Designing a minibinder against a Veillonella DUF1599 protein

The target was a DUF1599 domain-containing protein from an unclassified Veillonella.

Target sequence: MKTINIDKFEHLSSNHLVNISQLFLMKNKQYASGDDVLSAFKECAKRQFGEINRDGAFKTCMQFKDKHDLALLQHGLLLPDAKERLYDVIVYCLLGLAVLSGEDEELRG

Starting binder sequence: GLTLSPRRLLAFVQAIARSLRRFIAKHKRRARAGIDPEENRQYAREYEGLLRRAQGVIRETRAMA

Co-folded model of the target and the binder:
């Protein structure tokens, strides 16, 4: 079995990060306002955890990530949009980290 | 699903661009030092392409702000 060297891994990772940035630029163009996305996020947090707070925001990010995780687990490599779902998972992780660092204003409202 | 706001997307891509510049410099240094020079020049070219793409995202994201 061939292992990936550090130069190849750095290049592969860099390529995916640029792809992710282009994907979310496209999403921002399609959804000129983030209000619809934030509205759904806030409603889920209120329904599940009461008022929006850091703990509720974190758990809501994990719930949104969970559906992508479940699809990936159910279908594995046969899932035709697996790459896009992995990209979404990465974004939810970045949002979760923003909550941990206190940089979560958009999620709280 | 959720997306990054233009402000957060800009910060994200600017960090990527800084990393890409460091990788370009690293591979160019290795090539000049004669360390696998064809391979390192190819990596530098690949990273320069990625940097150009990242710079495009930065420009378009700023236009949305």

All structures and binding outcomes described here were computed rather than measured.

Design 1. The K26R swap left predicted affinity about the same. Lys26, in the binder's first helix, had formed salt bridges with target Asp7 and Glu10, while arginine bridged only to Glu10. Keeping a positive charge beside these acids may have been enough. The starting binder remained the incumbent.

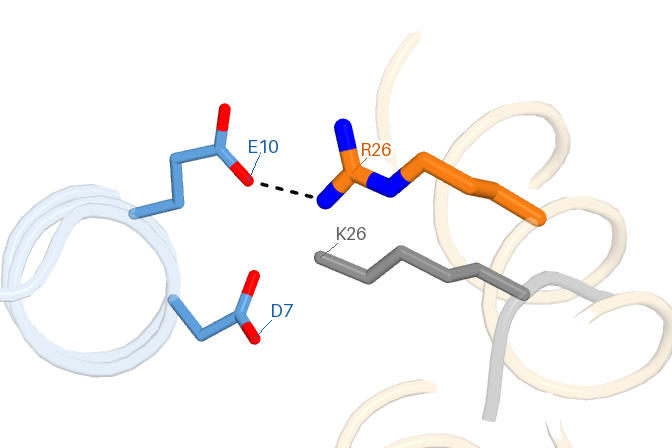
K26R is shown with the old side chain in gray, the new one in orange, and target Asp7 and Glu10 in blue. The close-ups each come from a single predicted structure, whose polar contacts are dashed; the text follows the consensus of the predictions, so the two can differ.

Design 2. M64Y, at the end of the second helix, was predicted to neither stabilize nor destabilize the complex. Methionine had rested against target Asn28. Tyrosine kept that contact, hydrogen-bonded to the Asn28 backbone and reached target Lys29. The extra contacts brought no evident benefit, and the swap was dropped.

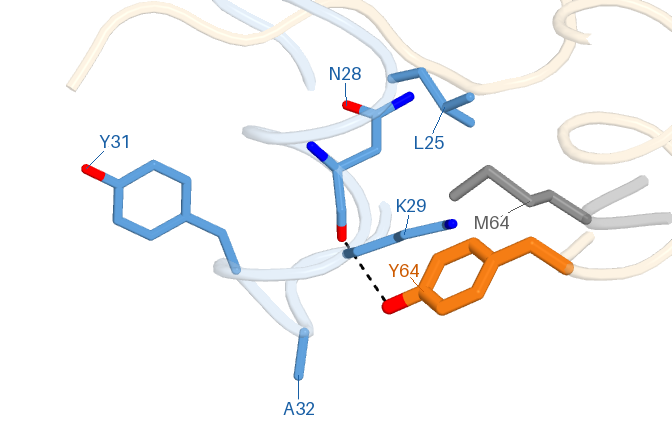
M64Y is shown with target Leu25, Asn28, Lys29, Tyr31 and Ala32.

Design 3. With P6Q, predicted affinity rose. Proline, near the start of the first helix, had only grazed target Asn28, whereas glutamine lay against it. Binder Ser5 gained a hydrogen bond to Asn28 and binder Leu4 met target Leu38, although binder Leu2 lost hydrophobic contacts. Replacing the rigid proline may have let this end of the binder settle differently. This design became the incumbent.

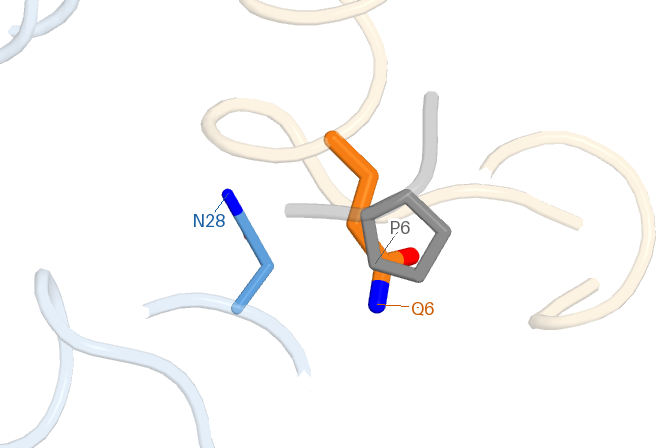
P6Q is shown beside target Asn28.

Design 4. Q6D was predicted to impair binding. Aspartate formed a hydrogen bond with target Asn28 in place of glutamine's packing. The shorter, charged side chain may have cost more to shield from water than that bond repaid. The binder kept Gln6.

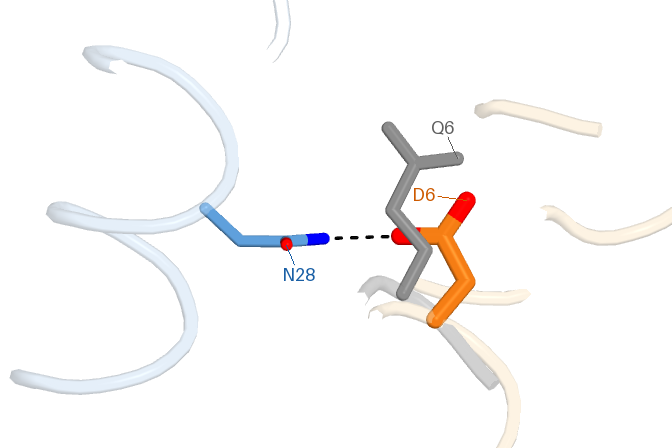
Q6D is shown beside target Asn28.

Design 5. Predicted affinity fell with L9I. In the first helix, leucine had nestled against target Ser21, Phe24 and Leu25. Isoleucine traded Ser21 for target Asn28, and binder Gln6 lost its own contact with Asn28. Branching closer to the backbone probably suited this surface less well, and Leu9 stayed.

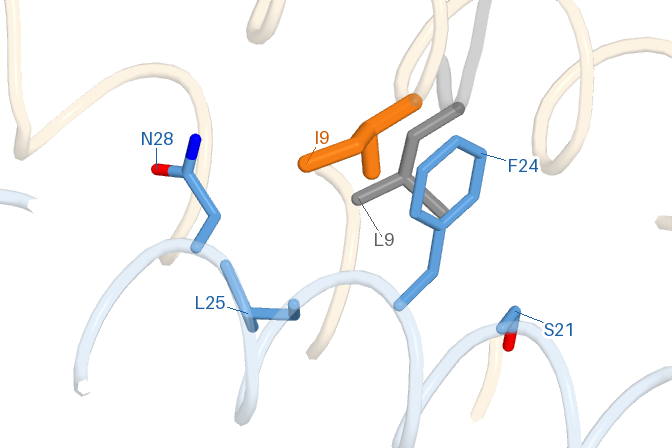
L9I is shown among target Ser21, Phe24, Leu25 and Asn28.

Design 6. R30K made no appreciable difference to predicted binding. Lysine, late in the first helix, reproduced arginine's salt bridge with target Asp7, suggesting that either positive side chain could serve. The incumbent stood.

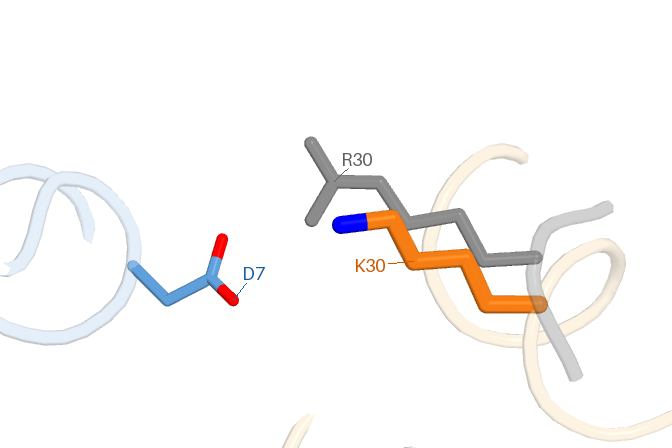
R30K is shown next to target Asp7.

Design 7. Predicted affinity held steady with F23Y in the first helix. Both rings leaned on target Glu10, and the added hydroxyl found no hydrogen-bond partner on the target. The swap was not carried forward.

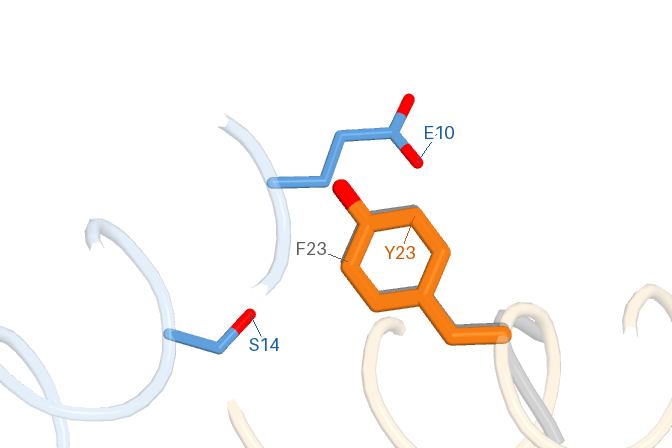
F23Y is shown with target Glu10 and Ser14.

Design 8. K26R, now made on the incumbent carrying Gln6, again left predicted binding essentially unchanged. This time arginine preserved lysine's salt bridges to both target Asp7 and Glu10. The two residues appeared interchangeable here, and the binder retained Lys26.

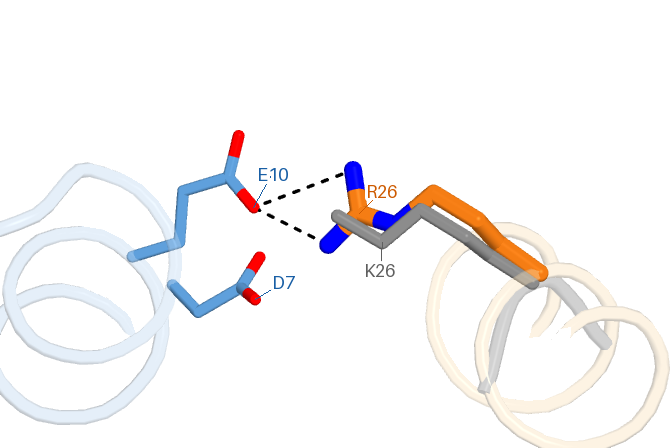
K26R is shown with target Asp7 and Glu10.

Design 9. The R53K swap was neutral for the predicted stability of the complex. In the second helix, arginine had lain against target Val18 and hydrogen-bonded to target Asn19 and Gln22. Lysine kept only the Val18 contact, implying that those bonds contributed little. The incumbent was unchanged.

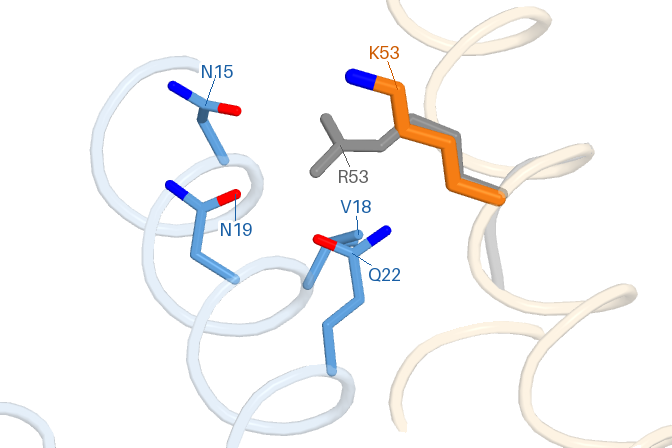
R53K is shown with target Asn15, Val18, Asn19 and Gln22.

Design 10. F23M left predicted affinity roughly where it was. Methionine made only glancing contact with target Glu10, where phenylalanine had rested, so the aromatic ring seemed dispensable. The swap was set aside.

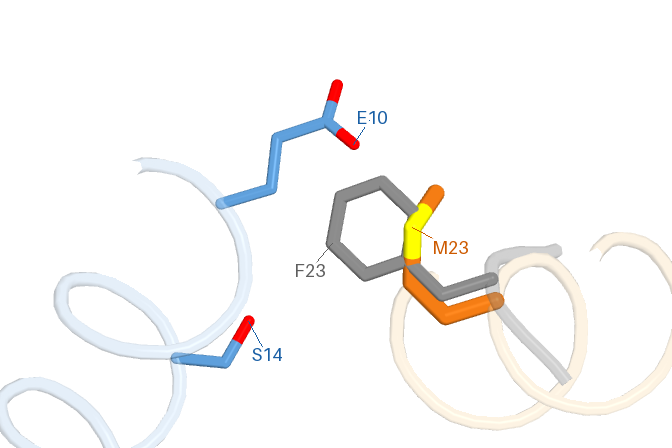
F23M is shown near target Glu10 and Ser14.

Design 11. R53F was predicted to neither improve nor impair binding. Phenylalanine gave up arginine's hydrogen bonds and merely brushed target Val18 and Gln22. Binder Val57 also lost contact with target Ser21 and Gln22, while binder Leu4 and Arg8 gained contacts elsewhere. Position 53 again looked tolerant, and the incumbent kept arginine.

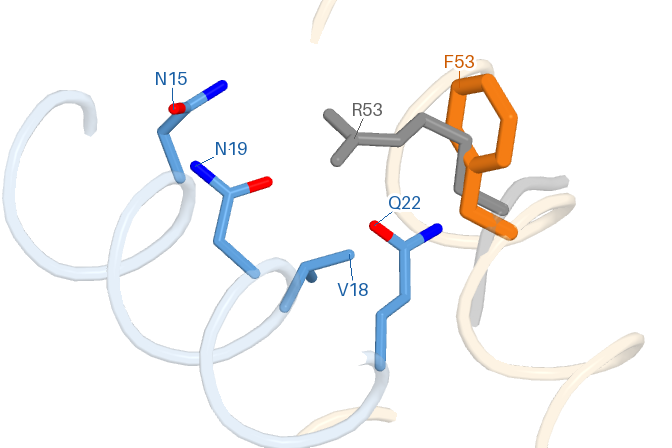
R53F is shown with target Asn15, Val18, Asn19 and Gln22.

Design 12. Y43K was predicted to stabilize the complex. Tyrosine, in the second helix, had sat against target Asp7 and His11, and lysine replaced those contacts with a salt bridge to Asp7. A complementary charge plausibly suited this acidic spot better than a ring. At the other end of the interface, binder Thr3 and Ser5 gained hydrogen bonds to target Asp36, which may also have helped, while binder Glu46 lost its bond to target His11. This design became the incumbent, carrying P6Q and Y43K.

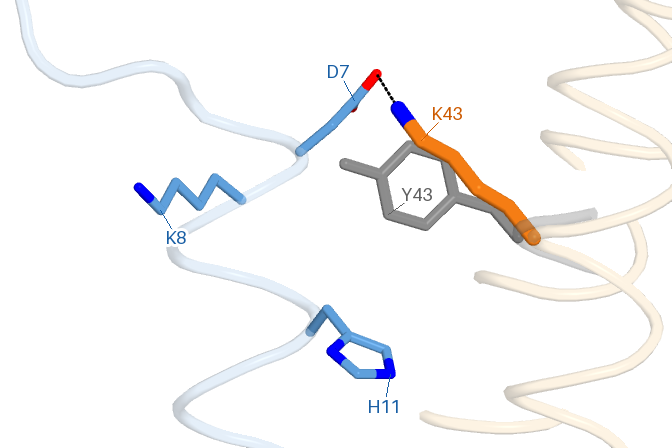
Y43K is shown with target Asp7, Lys8 and His11.

Design 13. With F23K, predicted affinity stayed about level. Lysine lay against target Glu10 as phenylalanine had, without forming a salt bridge. Binder Lys26 and His27 lost their polar links to Glu10, and binder Arg30 lost its bridge to target Asp7, which suggested that these links were not essential. The incumbent kept Phe23.

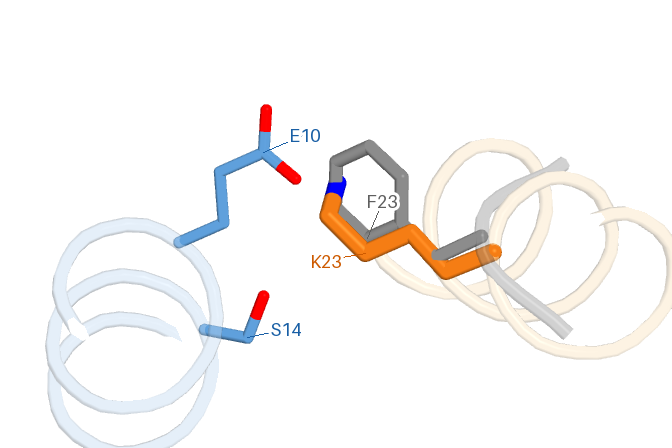
F23K is shown beside target Glu10 and Ser14.

Design 14. Predicted affinity fell sharply with F12L. From the first helix, phenylalanine had covered a largely hydrophobic patch formed by target Leu17, Ile20, Ser21 and Leu94. Leucine retained only a faint contact with Leu94, and binder Val13 lost touch with Ser21. Hydrophobicity alone was apparently insufficient without the ring's reach and breadth. The swap was rejected.

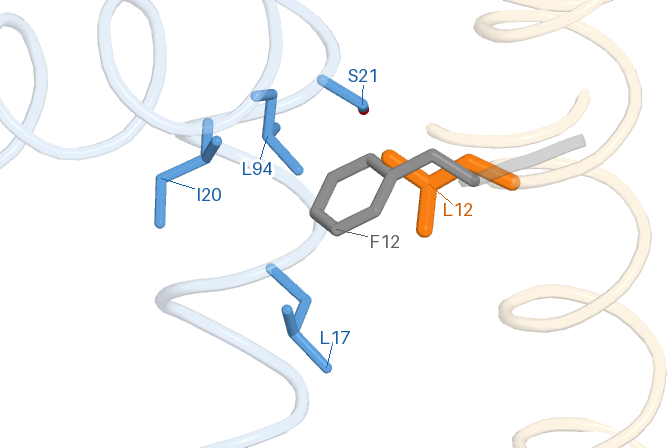
F12L is shown among target Leu17, Ile20, Ser21 and Leu94.

Design 15. E46K, in the second helix, was predicted to destabilize the complex. Glutamate had scarcely reached target His11, whereas lysine lay against it. Farther away, binder Thr3 and Ser5 lost their hydrogen bonds to target Asp36. The local contact did not explain the decline, and the binder kept Glu46.

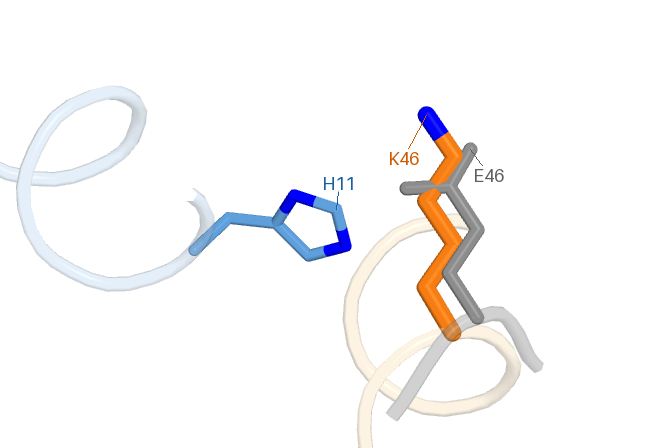
E46K is shown next to target His11.

Design 16. L9Y was predicted to impair binding severely. Tyrosine kept leucine's contacts with target Ser21 and Phe24 and added a hydrogen bond to the Ser21 backbone, but it lost target Leu25. Binder Leu4 also came away from target Leu38 and Ala98. Together with L9I, this suggested a site closely matched to leucine's shape. The incumbent stood.

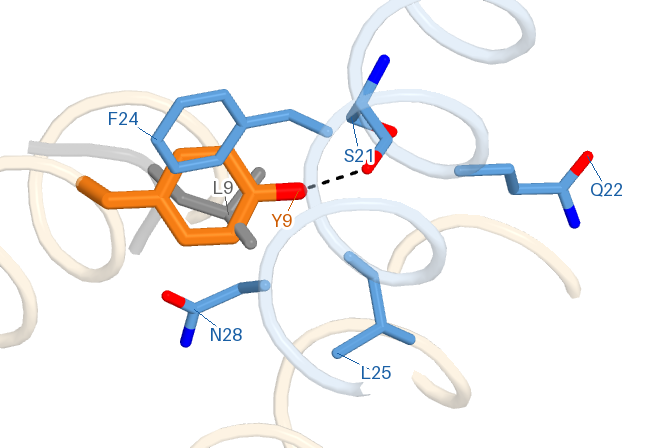
L9Y is shown with target Ser21, Gln22, Phe24, Leu25 and Asn28.

Design 17. With T61E, predicted affinity fell steeply. Threonine, late in the second helix, had only skimmed target Leu25. Glutamate pressed against Leu25 and hydrogen-bonded to target Asn28, while binder Gln6 lost its Asn28 contact. Placing a charge against a hydrophobic side chain, and perhaps competing with Gln6, may have outweighed the new bond. Thr61 was retained.

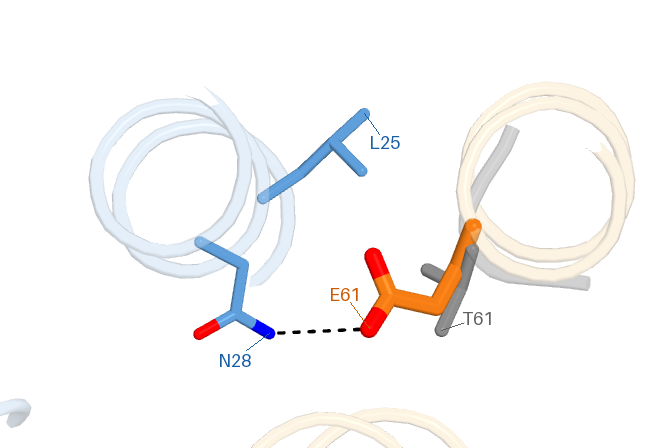
T61E is shown with target Leu25 and Asn28.

Design 18. The Y47W swap was predicted to impair binding. Tyrosine, in the second helix, had contacted target Glu10 and His11, hydrogen-bonding to Glu10 and to the His11 backbone. Tryptophan touched both residues and target Ser14 as well, but made neither bond. The broader ring probably could not make up for the missing hydroxyl, and the incumbent kept Tyr47.

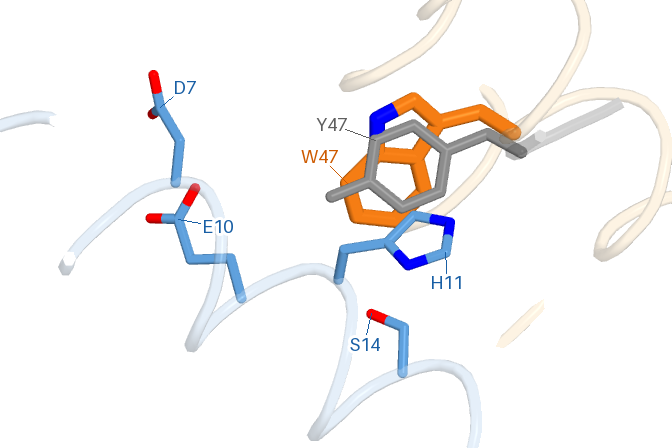
Y47W is shown with target Asp7, Glu10, His11 and Ser14.

The best binder overall was design 12, which combined P6Q and Y43K. Its predicted binding was far better than that of the starting sequence, and its interface was modelled with confidence.

Final binder sequence: GLTLSQRRLLAFVQAIARSLRRFIAKHKRRARAGIDPEENRQKAREYEGLLRRAQGVIRETRAMA

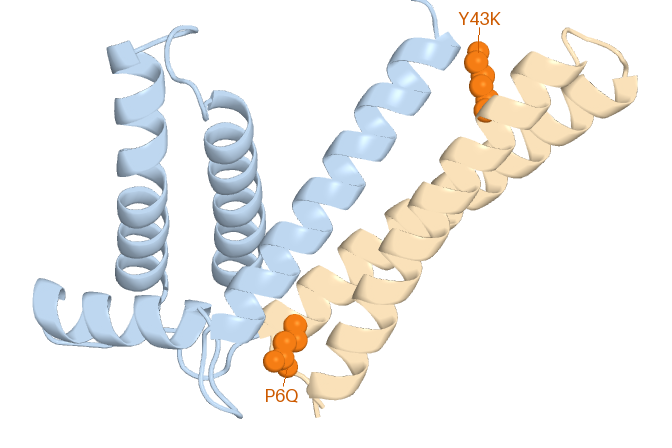
The whole final complex is shown with the target in pale blue, the binder in pale orange, and the side chains changed by P6Q and Y43K as orange spheres.

The predictions favored a binder with closely fitted hydrophobic side chains on its first helix: phenylalanine at position 12 over target Leu17, Ile20, Ser21 and Leu94, and leucine at position 9 against target Ser21, Phe24 and Leu25. Toward one end of the interface, they preferred glutamine to proline or aspartate at binder position 6, beside target Asn28. Toward the other, they favored lysine at position 43 opposite target Asp7, and tyrosine at position 47 hydrogen-bonded to target Glu10 and His11. Binder positions 23, 53 and 64 tolerated the swaps tried. Positions 26 and 30 accepted either lysine or arginine, though removing their charge was never tested.

The predictions argued against shrinking binder Phe12, reshaping or enlarging Leu9, and placing glutamate at position 61 beside target Leu25. They also disfavored aspartate at position 6, lysine at 46 and tryptophan at 47. A new hydrogen bond was a poor guide on its own, since Q6D, L9Y and T61E each formed one while predicted affinity fell. What the predictions favored was a preserved hydrophobic fit, flanked by polar side chains matched in length and charge to their partners on the target.